# Edits to an antibody Fv against an MDMPI C-terminal domain-containing protein

The target is an MDMPI C-terminal domain-containing protein from Thermomonosporaceae, possibly a single domain of it.

Target sequence: MDDGRTPELRLAALAAHLSARRLDVGLDSRGLRVRKAQAKGHVEDTISCRVRPEDGGRLWYFTSGGEPIAPADRVTDAAVFVLGHLAGEGR

Starting antibody Fv: VH: EVKLVESGGGLVKPGGSLKLSCAASGFNFLDYTYSWIRQTPEKRLEWVATIYVIEGLTYYPDSVKGRFTISKDNARNTLYLQMSSLRSGDTALYYCTRYHFFDPDSNVWGQGTTVTVSS VL: DVLMTQTPLSLPVSLGDQASISCRSSQSLSDFSGNTPVEWYLQKPGQSPKLLIYKTSNRASGVPDRFSGSGSGTDFTLKISRVEAEDLGVYYCFQNDPTHRTFGSGTKLEIK

Modelled complex:
Amino acid sequence: MDDGRTPELRLAALAAHLSARRLDVGLDSRGLRVRKAQAKGHVEDTISCRVRPEDGGRLWYFTSGGEPIAPADRVTDAAVFVLGHLAGEGR
Amino acid sequence: EVKLVESGGGLVKPGGSLKLSCAASGFNFLDYTYSWIRQTPEKRLEWVATIYVIEGLTYYPDSVKGRFTISKDNARNTLYLQMSSLRSGDTALYYCTRYHFFDPDSNVWGQGTTVTVSS
Amino acid sequence: DVLMTQTPLSLPVSLGDQASISCRSSQSLSDFSGNTPVEWYLQKPGQSPKLLIYKTSNRASGVPDRFSGSGSGTDFTLKISRVEAEDLGVYYCFQNDPTHRTFGSGTKLEIK
């Protein structure tokens, strides 16, 4: 049963995992902000969590561009994606 | 009524083990993050474990890492703290807490269960 | 890990006085979004700690407006503008990093 707060808790869990992997994170009303330092500055994105109708209504993480990352209960998979996303985006 | 009830404390010798329990009731267990926090005889508060219960992520300070394990049983709405290799410095009142990052007014502490590590 | 250094350890006051409690972290607590996850708790004898302030300056529900929190970076302050008898007890600052949590050592607010 979704009480309207579950997406926020999913973002908090991802924040904890990414922070443990040494990313800069910030969690606010816009979503989960993430940043990785690069040779020419920073690469960042804002991760959201919402229902994905295409996957039976499961909660998923999304990039700011709306690309699906992973189901929100698969935090390790989501973290791998985010790390790769930030590395690719920062090149 | 929202409640967290700790149990399982007692007297144990150094090197021994105990398993604490925290029974949650009156709310949706999966909507919160949970921690064990202890208060020493000197009245210091020390964080000892956190669990994100849906994701299964756990975190510990260096002082207990490798000796303490936080776990959960979602079907029973219960948290556990397995403590091993206990030392006199682990003597404390152990609180179970729930936490919501976006609704701190909903934070709740139990009444605590006492662990005494003594020869 | 982050250390939280709280001063003073004991703060004797007269009722009606202003009280000020300081907490200093060993490193900056601002996250990427600019949030500072510093909380203040009051513990009265025989009770569990109760939240007063979260995110540095926000009062928890039911907390009187004579309590205020402020700070940034490494320096944080709790002020009580007019101490009442119900305010006596031990105050703790707390930093709530997603993977690690640290309390200050406590400040006992007591009558002179």

The site comprises an alanine-rich helix (target Thr6 to Ala20), the preceding Arg5, a strand from Asp24 to Asp28, and nearby residues including Arg33, Arg35 and Val75. Numbering runs sequentially along each chain, without an antibody numbering scheme. All structures and binding outcomes are computational estimates, and none has been measured.

(1) Aspartate in place of heavy-chain His100, with phenylalanine in place of light-chain Asp31, leaves predicted binding essentially unchanged. The aspartate trades contact with target Leu9 for a salt bridge to target Arg5, while the phenylalanine lies against target Val25 instead of Gly26. Gains and losses may cancel, and the starting design is retained.

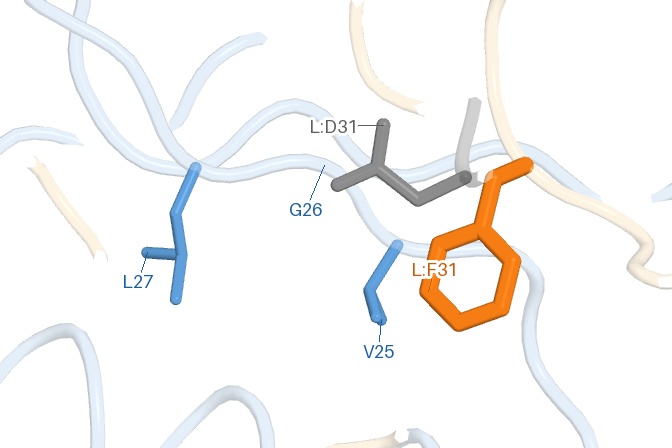
Phenylalanine in place of light-chain Asp31 near target Val25, Gly26 and Leu27, with the old side chain gray, the new one orange and target residues blue. These views use one predicted model apiece and draw its polar contacts as dashes; the text counts only contacts that most of the models share.

(2) With asparagine in place of heavy-chain Ile54 and threonine in place of heavy-chain Leu57, predicted binding is much weaker. In CDR-H2, the isoleucine rests against target Arg10 and the leucine against target Ala13 and His17. The mutant cannot be placed reliably, so its contacts are unknown, but polar replacements may suit this helical face poorly.

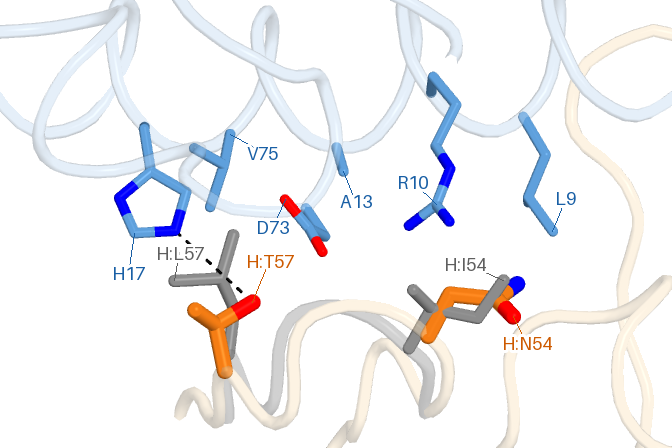
The heavy-chain Ile54 and Leu57 edits near target Arg10, Ala13 and His17.

(3) Lysine in place of heavy-chain Leu30, with proline in place of heavy-chain Tyr52, is expected to reduce affinity sharply. The leucine only grazes target Leu9, whereas the tyrosine covers target Ala13 and Ala16. No dependable complex emerges. Losing the ring over these alanines is a plausible cause, although the lysine may contribute.

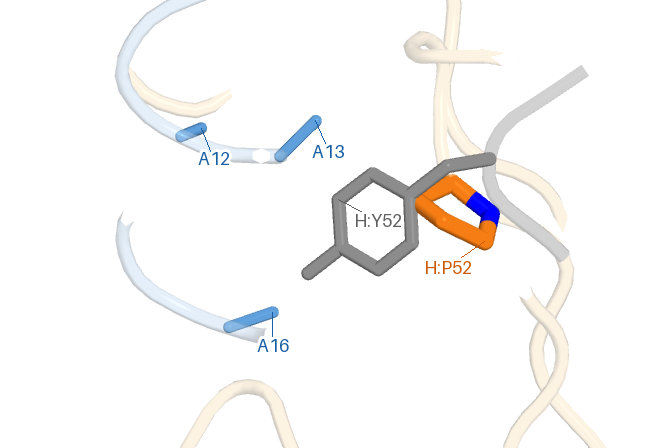
Proline in place of heavy-chain Tyr52 near target Ala12, Ala13 and Ala16, with the mutant laid onto the earlier design's pose.

(4) Isoleucine in place of heavy-chain Thr33, with leucine in place of heavy-chain Phe102, is predicted to boost binding greatly. The isoleucine turns a marginal contact with target Leu9 into hydrophobic packing, and heavy-chain Ile54 also reaches that residue. In CDR-H3, the leucine keeps target Glu8 but meets Asp28 and Ser29 instead of Leu27, while heavy-chain His100 gains a hydrogen bond to target Glu8. A closer fit around the start of the helix may explain the gain. Both edits are carried forward.

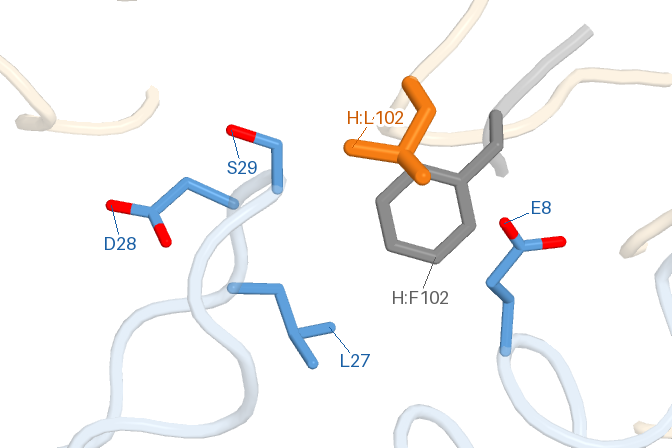
Leucine in place of heavy-chain Phe102 near target Glu8, Leu27, Asp28 and Ser29.

(5) The mutant with phenylalanine in place of heavy-chain Leu102, leucine in place of light-chain Ser30 and tyrosine in place of light-chain Asp31 has weaker predicted binding than the best design so far. The restored ring reaches target Leu11 and Leu27, but neighboring heavy-chain Phe101 loses target Glu8 and Asp28. The light-chain leucine remains peripheral, and the tyrosine meets target Val25 as light-chain Phe32 loses target Asp24. The added bulk may displace existing contacts.

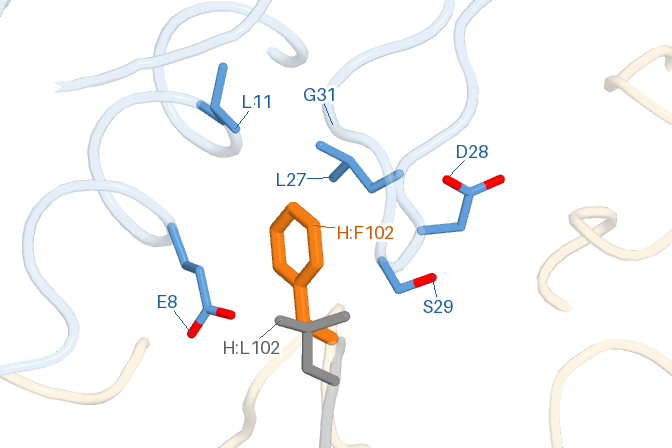
Phenylalanine in place of heavy-chain Leu102 near target Glu8, Leu11, Leu27 and Asp28.

(6) Combining glycine in place of heavy-chain Leu30, serine in place of light-chain Gly34 and phenylalanine in place of light-chain Pro98 is computed to be favorable. The glycine, like the leucine, only brushes target Leu9, and the serine makes slight contact with target Asp28. The phenylalanine keeps the proline's contacts with target Ala15, Ala16 and Val25 and exchanges Ser19 for Leu27, while the backbone of light-chain Asp97 gains a hydrogen bond to target Ser19. The ring plausibly fills the nonpolar space between helix and strand, though its effect is not isolated. All three edits are kept.

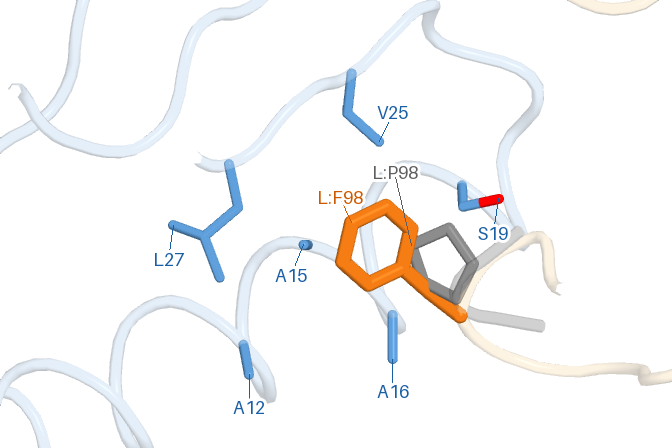
Phenylalanine in place of light-chain Pro98 near target Ala15, Ala16, Val25 and Leu27.

(7) With serine in place of heavy-chain Glu55 and tyrosine in place of light-chain Ser34, the modelled interaction gets far weaker. The glutamate lies against target Ala13 and Val75, and the original serine sits at the edge of target Asp28. The mutant's placement is uncertain, so either lost reach in CDR-H2 or added bulk in CDR-L1 could be responsible.

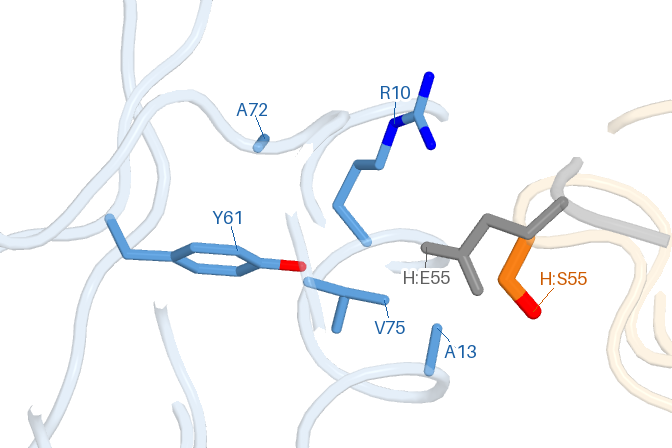
Serine in place of heavy-chain Glu55 near target Arg10, Ala13 and Val75, with the mutant laid onto the earlier design's pose.

(8) Three heavy-chain edits, methionine in place of Ile33, leucine in place of Ile54 and methionine in place of Phe101, are predicted to diminish binding. Position 33 stays in marginal contact with target Leu9 and Ala12. Position 54 keeps target Leu9 and Arg10 but loses Thr6, and position 101 keeps target Leu27 but loses Ala12. All the replacements are hydrophobic, which suggests that shape also matters along the helix.

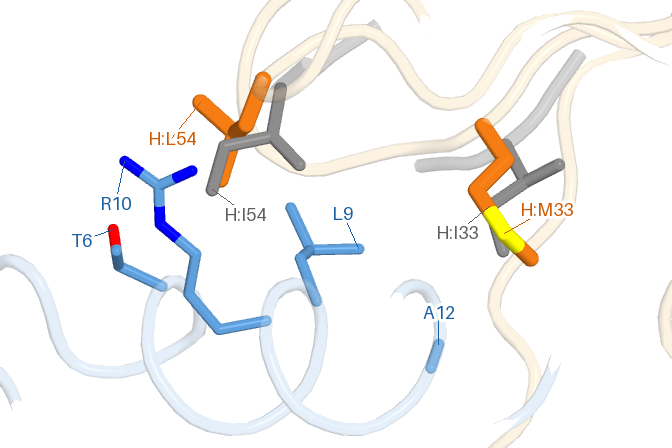
The heavy-chain Ile54 and Ile33 edits near target Thr6, Leu9, Arg10 and Ala12.

(9) Aspartate in place of heavy-chain Leu57, with serine in place of heavy-chain Tyr59, is computed to be strongly unfavorable. The aspartate retains contact with target His17 and adds a hydrogen bond to it, but the serine loses the tyrosine's contact with target Ala16. Heavy-chain Tyr52 also leaves target Ala12, and heavy-chain Ile54 shifts from target Thr6 and Leu9 to Val75. The new bond apparently cannot compensate for the lost nonpolar cover.

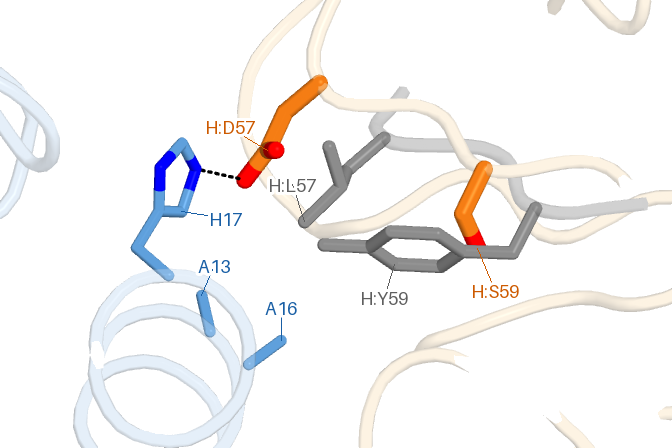
The heavy-chain Leu57 and Tyr59 edits near target Ala13, Ala16 and His17.

(10) Arginine in place of both heavy-chain Asn28 and Tyr32, with glycine in place of light-chain Ser34, is expected to reduce affinity. The first arginine makes closer contact with target Asp3, and the second replaces a hydrogen bond to target Arg5 with a salt bridge to Asp2. The glycine gives up the light touch on target Asp28, and heavy-chain Ile54 loses target Thr6 and Leu9. Engaging the acidic N-terminus may draw the antibody off the helix.

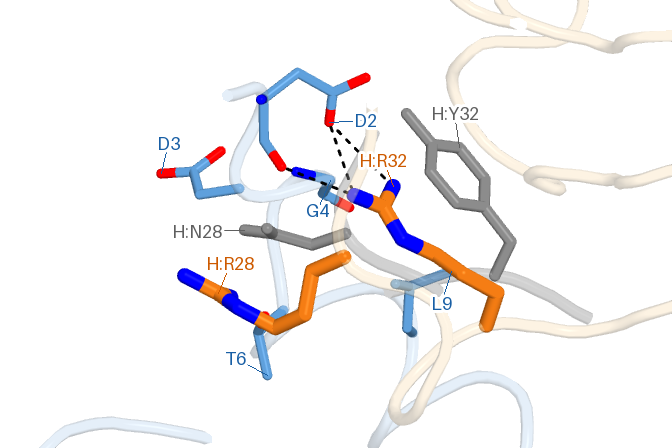
The heavy-chain Asn28 and Tyr32 edits near target Asp2 and Asp3, with the old binder laid onto the new pose.

(11) For lysine in place of heavy-chain Glu55, isoleucine in place of light-chain Ser33 and arginine in place of light-chain Ser34, predicted binding is far weaker. The glutamate's contacts with target Ala13 and Val75 disappear, and neither new basic residue finds a stable partner. The isoleucine meets target Arg33, whereas the serine lay against target Gly26. Repulsion between the lysine and target Arg10 is possible, but serine at that position also belongs to a mutant with much weaker predicted binding, so losing the glutamate may itself matter.

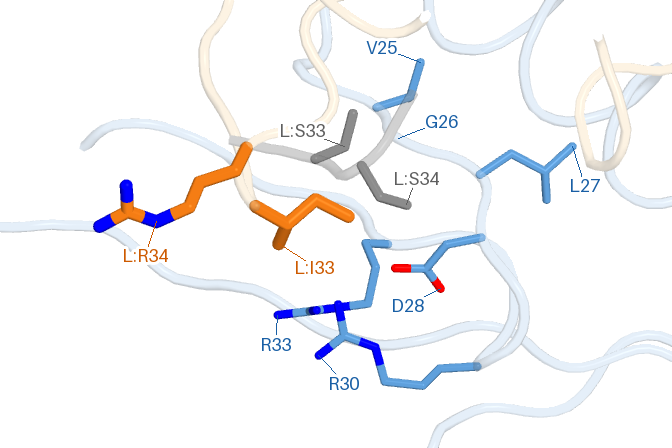
The light-chain Ser33 and Ser34 edits near target Gly26, Asp28 and Arg33.

(12) Glutamate in place of both heavy-chain Tyr59 and light-chain Asp31 is predicted to diminish binding. The heavy-chain glutamate leaves target Ala16 and only skims Ala20, while the light-chain glutamate loses a slight contact with target Arg35. Heavy-chain Tyr52 and Ile54 lose helix contacts as in mutant 9, again suggesting that the ring at position 59 helps seat CDR-H2.

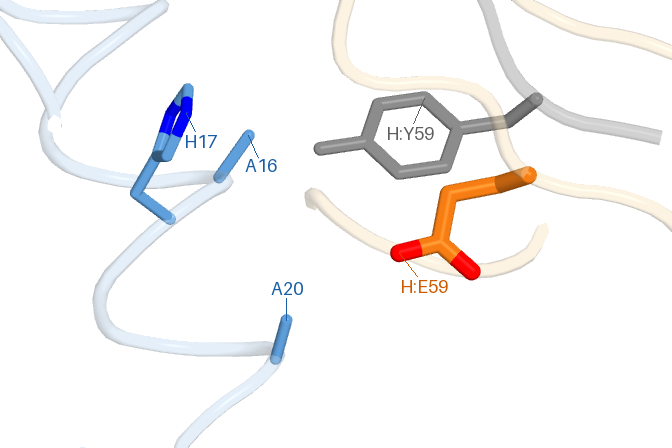
Glutamate in place of heavy-chain Tyr59 near target Ala16, His17 and Ala20.

(13) Isoleucine in place of heavy-chain Val53, with proline in place of light-chain Asp31, is expected to enhance affinity. Neither residue at position 53 makes lasting contact with the target. The proline rests against target Asp24, where the aspartate only grazed Arg35. Light-chain Ser30 moves its hydrogen bond from target Asp24 to the Val25 backbone, light-chain Phe32 gains target Gly26, and heavy-chain Ile33 regains target Leu9. Proline may hold CDR-L1 in a shape that suits the strand, though the isoleucine could act indirectly. Both edits are carried forward.

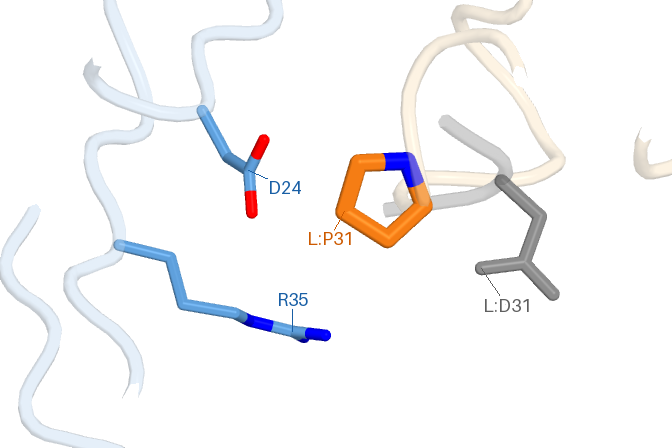
Proline in place of light-chain Asp31 near target Asp24 and Arg35.

(14) With leucine in place of heavy-chain Ile33, leucine in place of light-chain Phe32 and glycine in place of light-chain Ser34, the modelled interaction gets weaker. The heavy-chain leucine loses target Leu9. The light-chain leucine keeps target Asp24, Val25, Arg33 and Arg35 but misses Gly26, and the glycine leaves target Asp28. The salt bridge from heavy-chain Glu55 to target Arg10 also disappears. Several small losses probably add up.

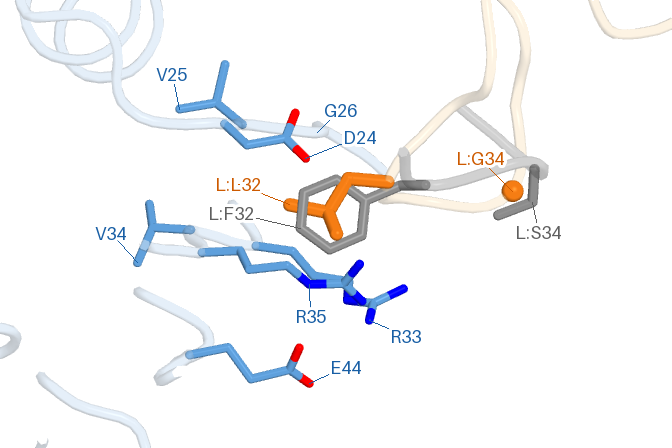
The light-chain Phe32 and Ser34 edits near target Asp24, Val25, Gly26, Arg33 and Arg35.

(15) Threonine in place of heavy-chain Ile54, proline in place of heavy-chain Leu57 and isoleucine in place of heavy-chain Tyr59 are together computed to be highly unfavorable. The threonine loses target Thr6 and Leu9 and only brushes Arg10, Asp73 and Val75. The proline keeps target His17 and adds Ala16, which position 59 no longer reaches. Heavy-chain Glu55 trades its salt bridge with target Arg10 for hydrogen bonds to target His17 and Val75, suggesting that the loop has slipped along the helix.

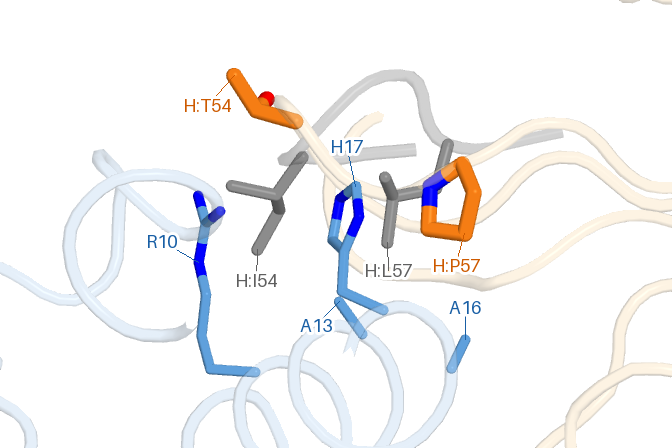
The heavy-chain Ile54 and Leu57 edits near target Arg10, Ala13, Ala16 and His17, with the old binder laid onto the new pose.

Mutant 13 is the best design overall, with a confidently modelled interface and much stronger predicted binding than the start. It carries heavy-chain Gly30, Ile33, Ile53 and Leu102, and light-chain Pro31, Ser34 and Phe98.

Final antibody Fv: VH: EVKLVESGGGLVKPGGSLKLSCAASGFNFGDYIYSWIRQTPEKRLEWVATIYIIEGLTYYPDSVKGRFTISKDNARNTLYLQMSSLRSGDTALYYCTRYHFLDPDSNVWGQGTTVTVSS VL: DVLMTQTPLSLPVSLGDQASISCRSSQSLSPFSSNTPVEWYLQKPGQSPKLLIYKTSNRASGVPDRFSGSGSGTDFTLKISRVEAEDLGVYYCFQNDFTHRTFGSGTKLEIK

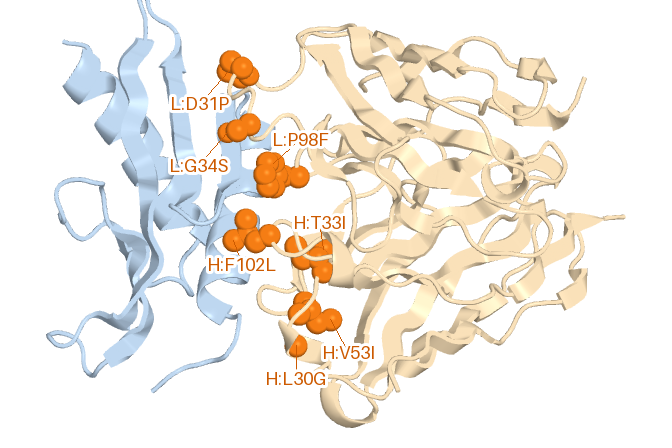
The whole final complex, with the target pale blue, the binder pale orange and side chains that differ from the start as orange spheres.

Because every mutant combines edits, preferences at single positions are inferences. The predictions favor well-fitted nonpolar cover of the target helix: heavy-chain Ile33 and Ile54 at target Leu9, heavy-chain Tyr52 and Tyr59 over the alanines, and heavy-chain Leu57 at target His17. Between helix and strand, they favor heavy-chain Phe101 and Leu102 and light-chain Phe98 around target Leu27. Along the strand, they favor light-chain Pro31 and Phe32, with small serines nearby. The favored polar contacts join heavy-chain Glu55 to target Arg10, heavy-chain His100 to target Arg5 and Glu8, and heavy-chain Asp103 to target Arg5. The predictions argue against shortening the CDR-H2 contact residues or making them more polar, placing bulky side chains at light-chain position 34, and gaining peripheral salt bridges at the expense of packing on the helix.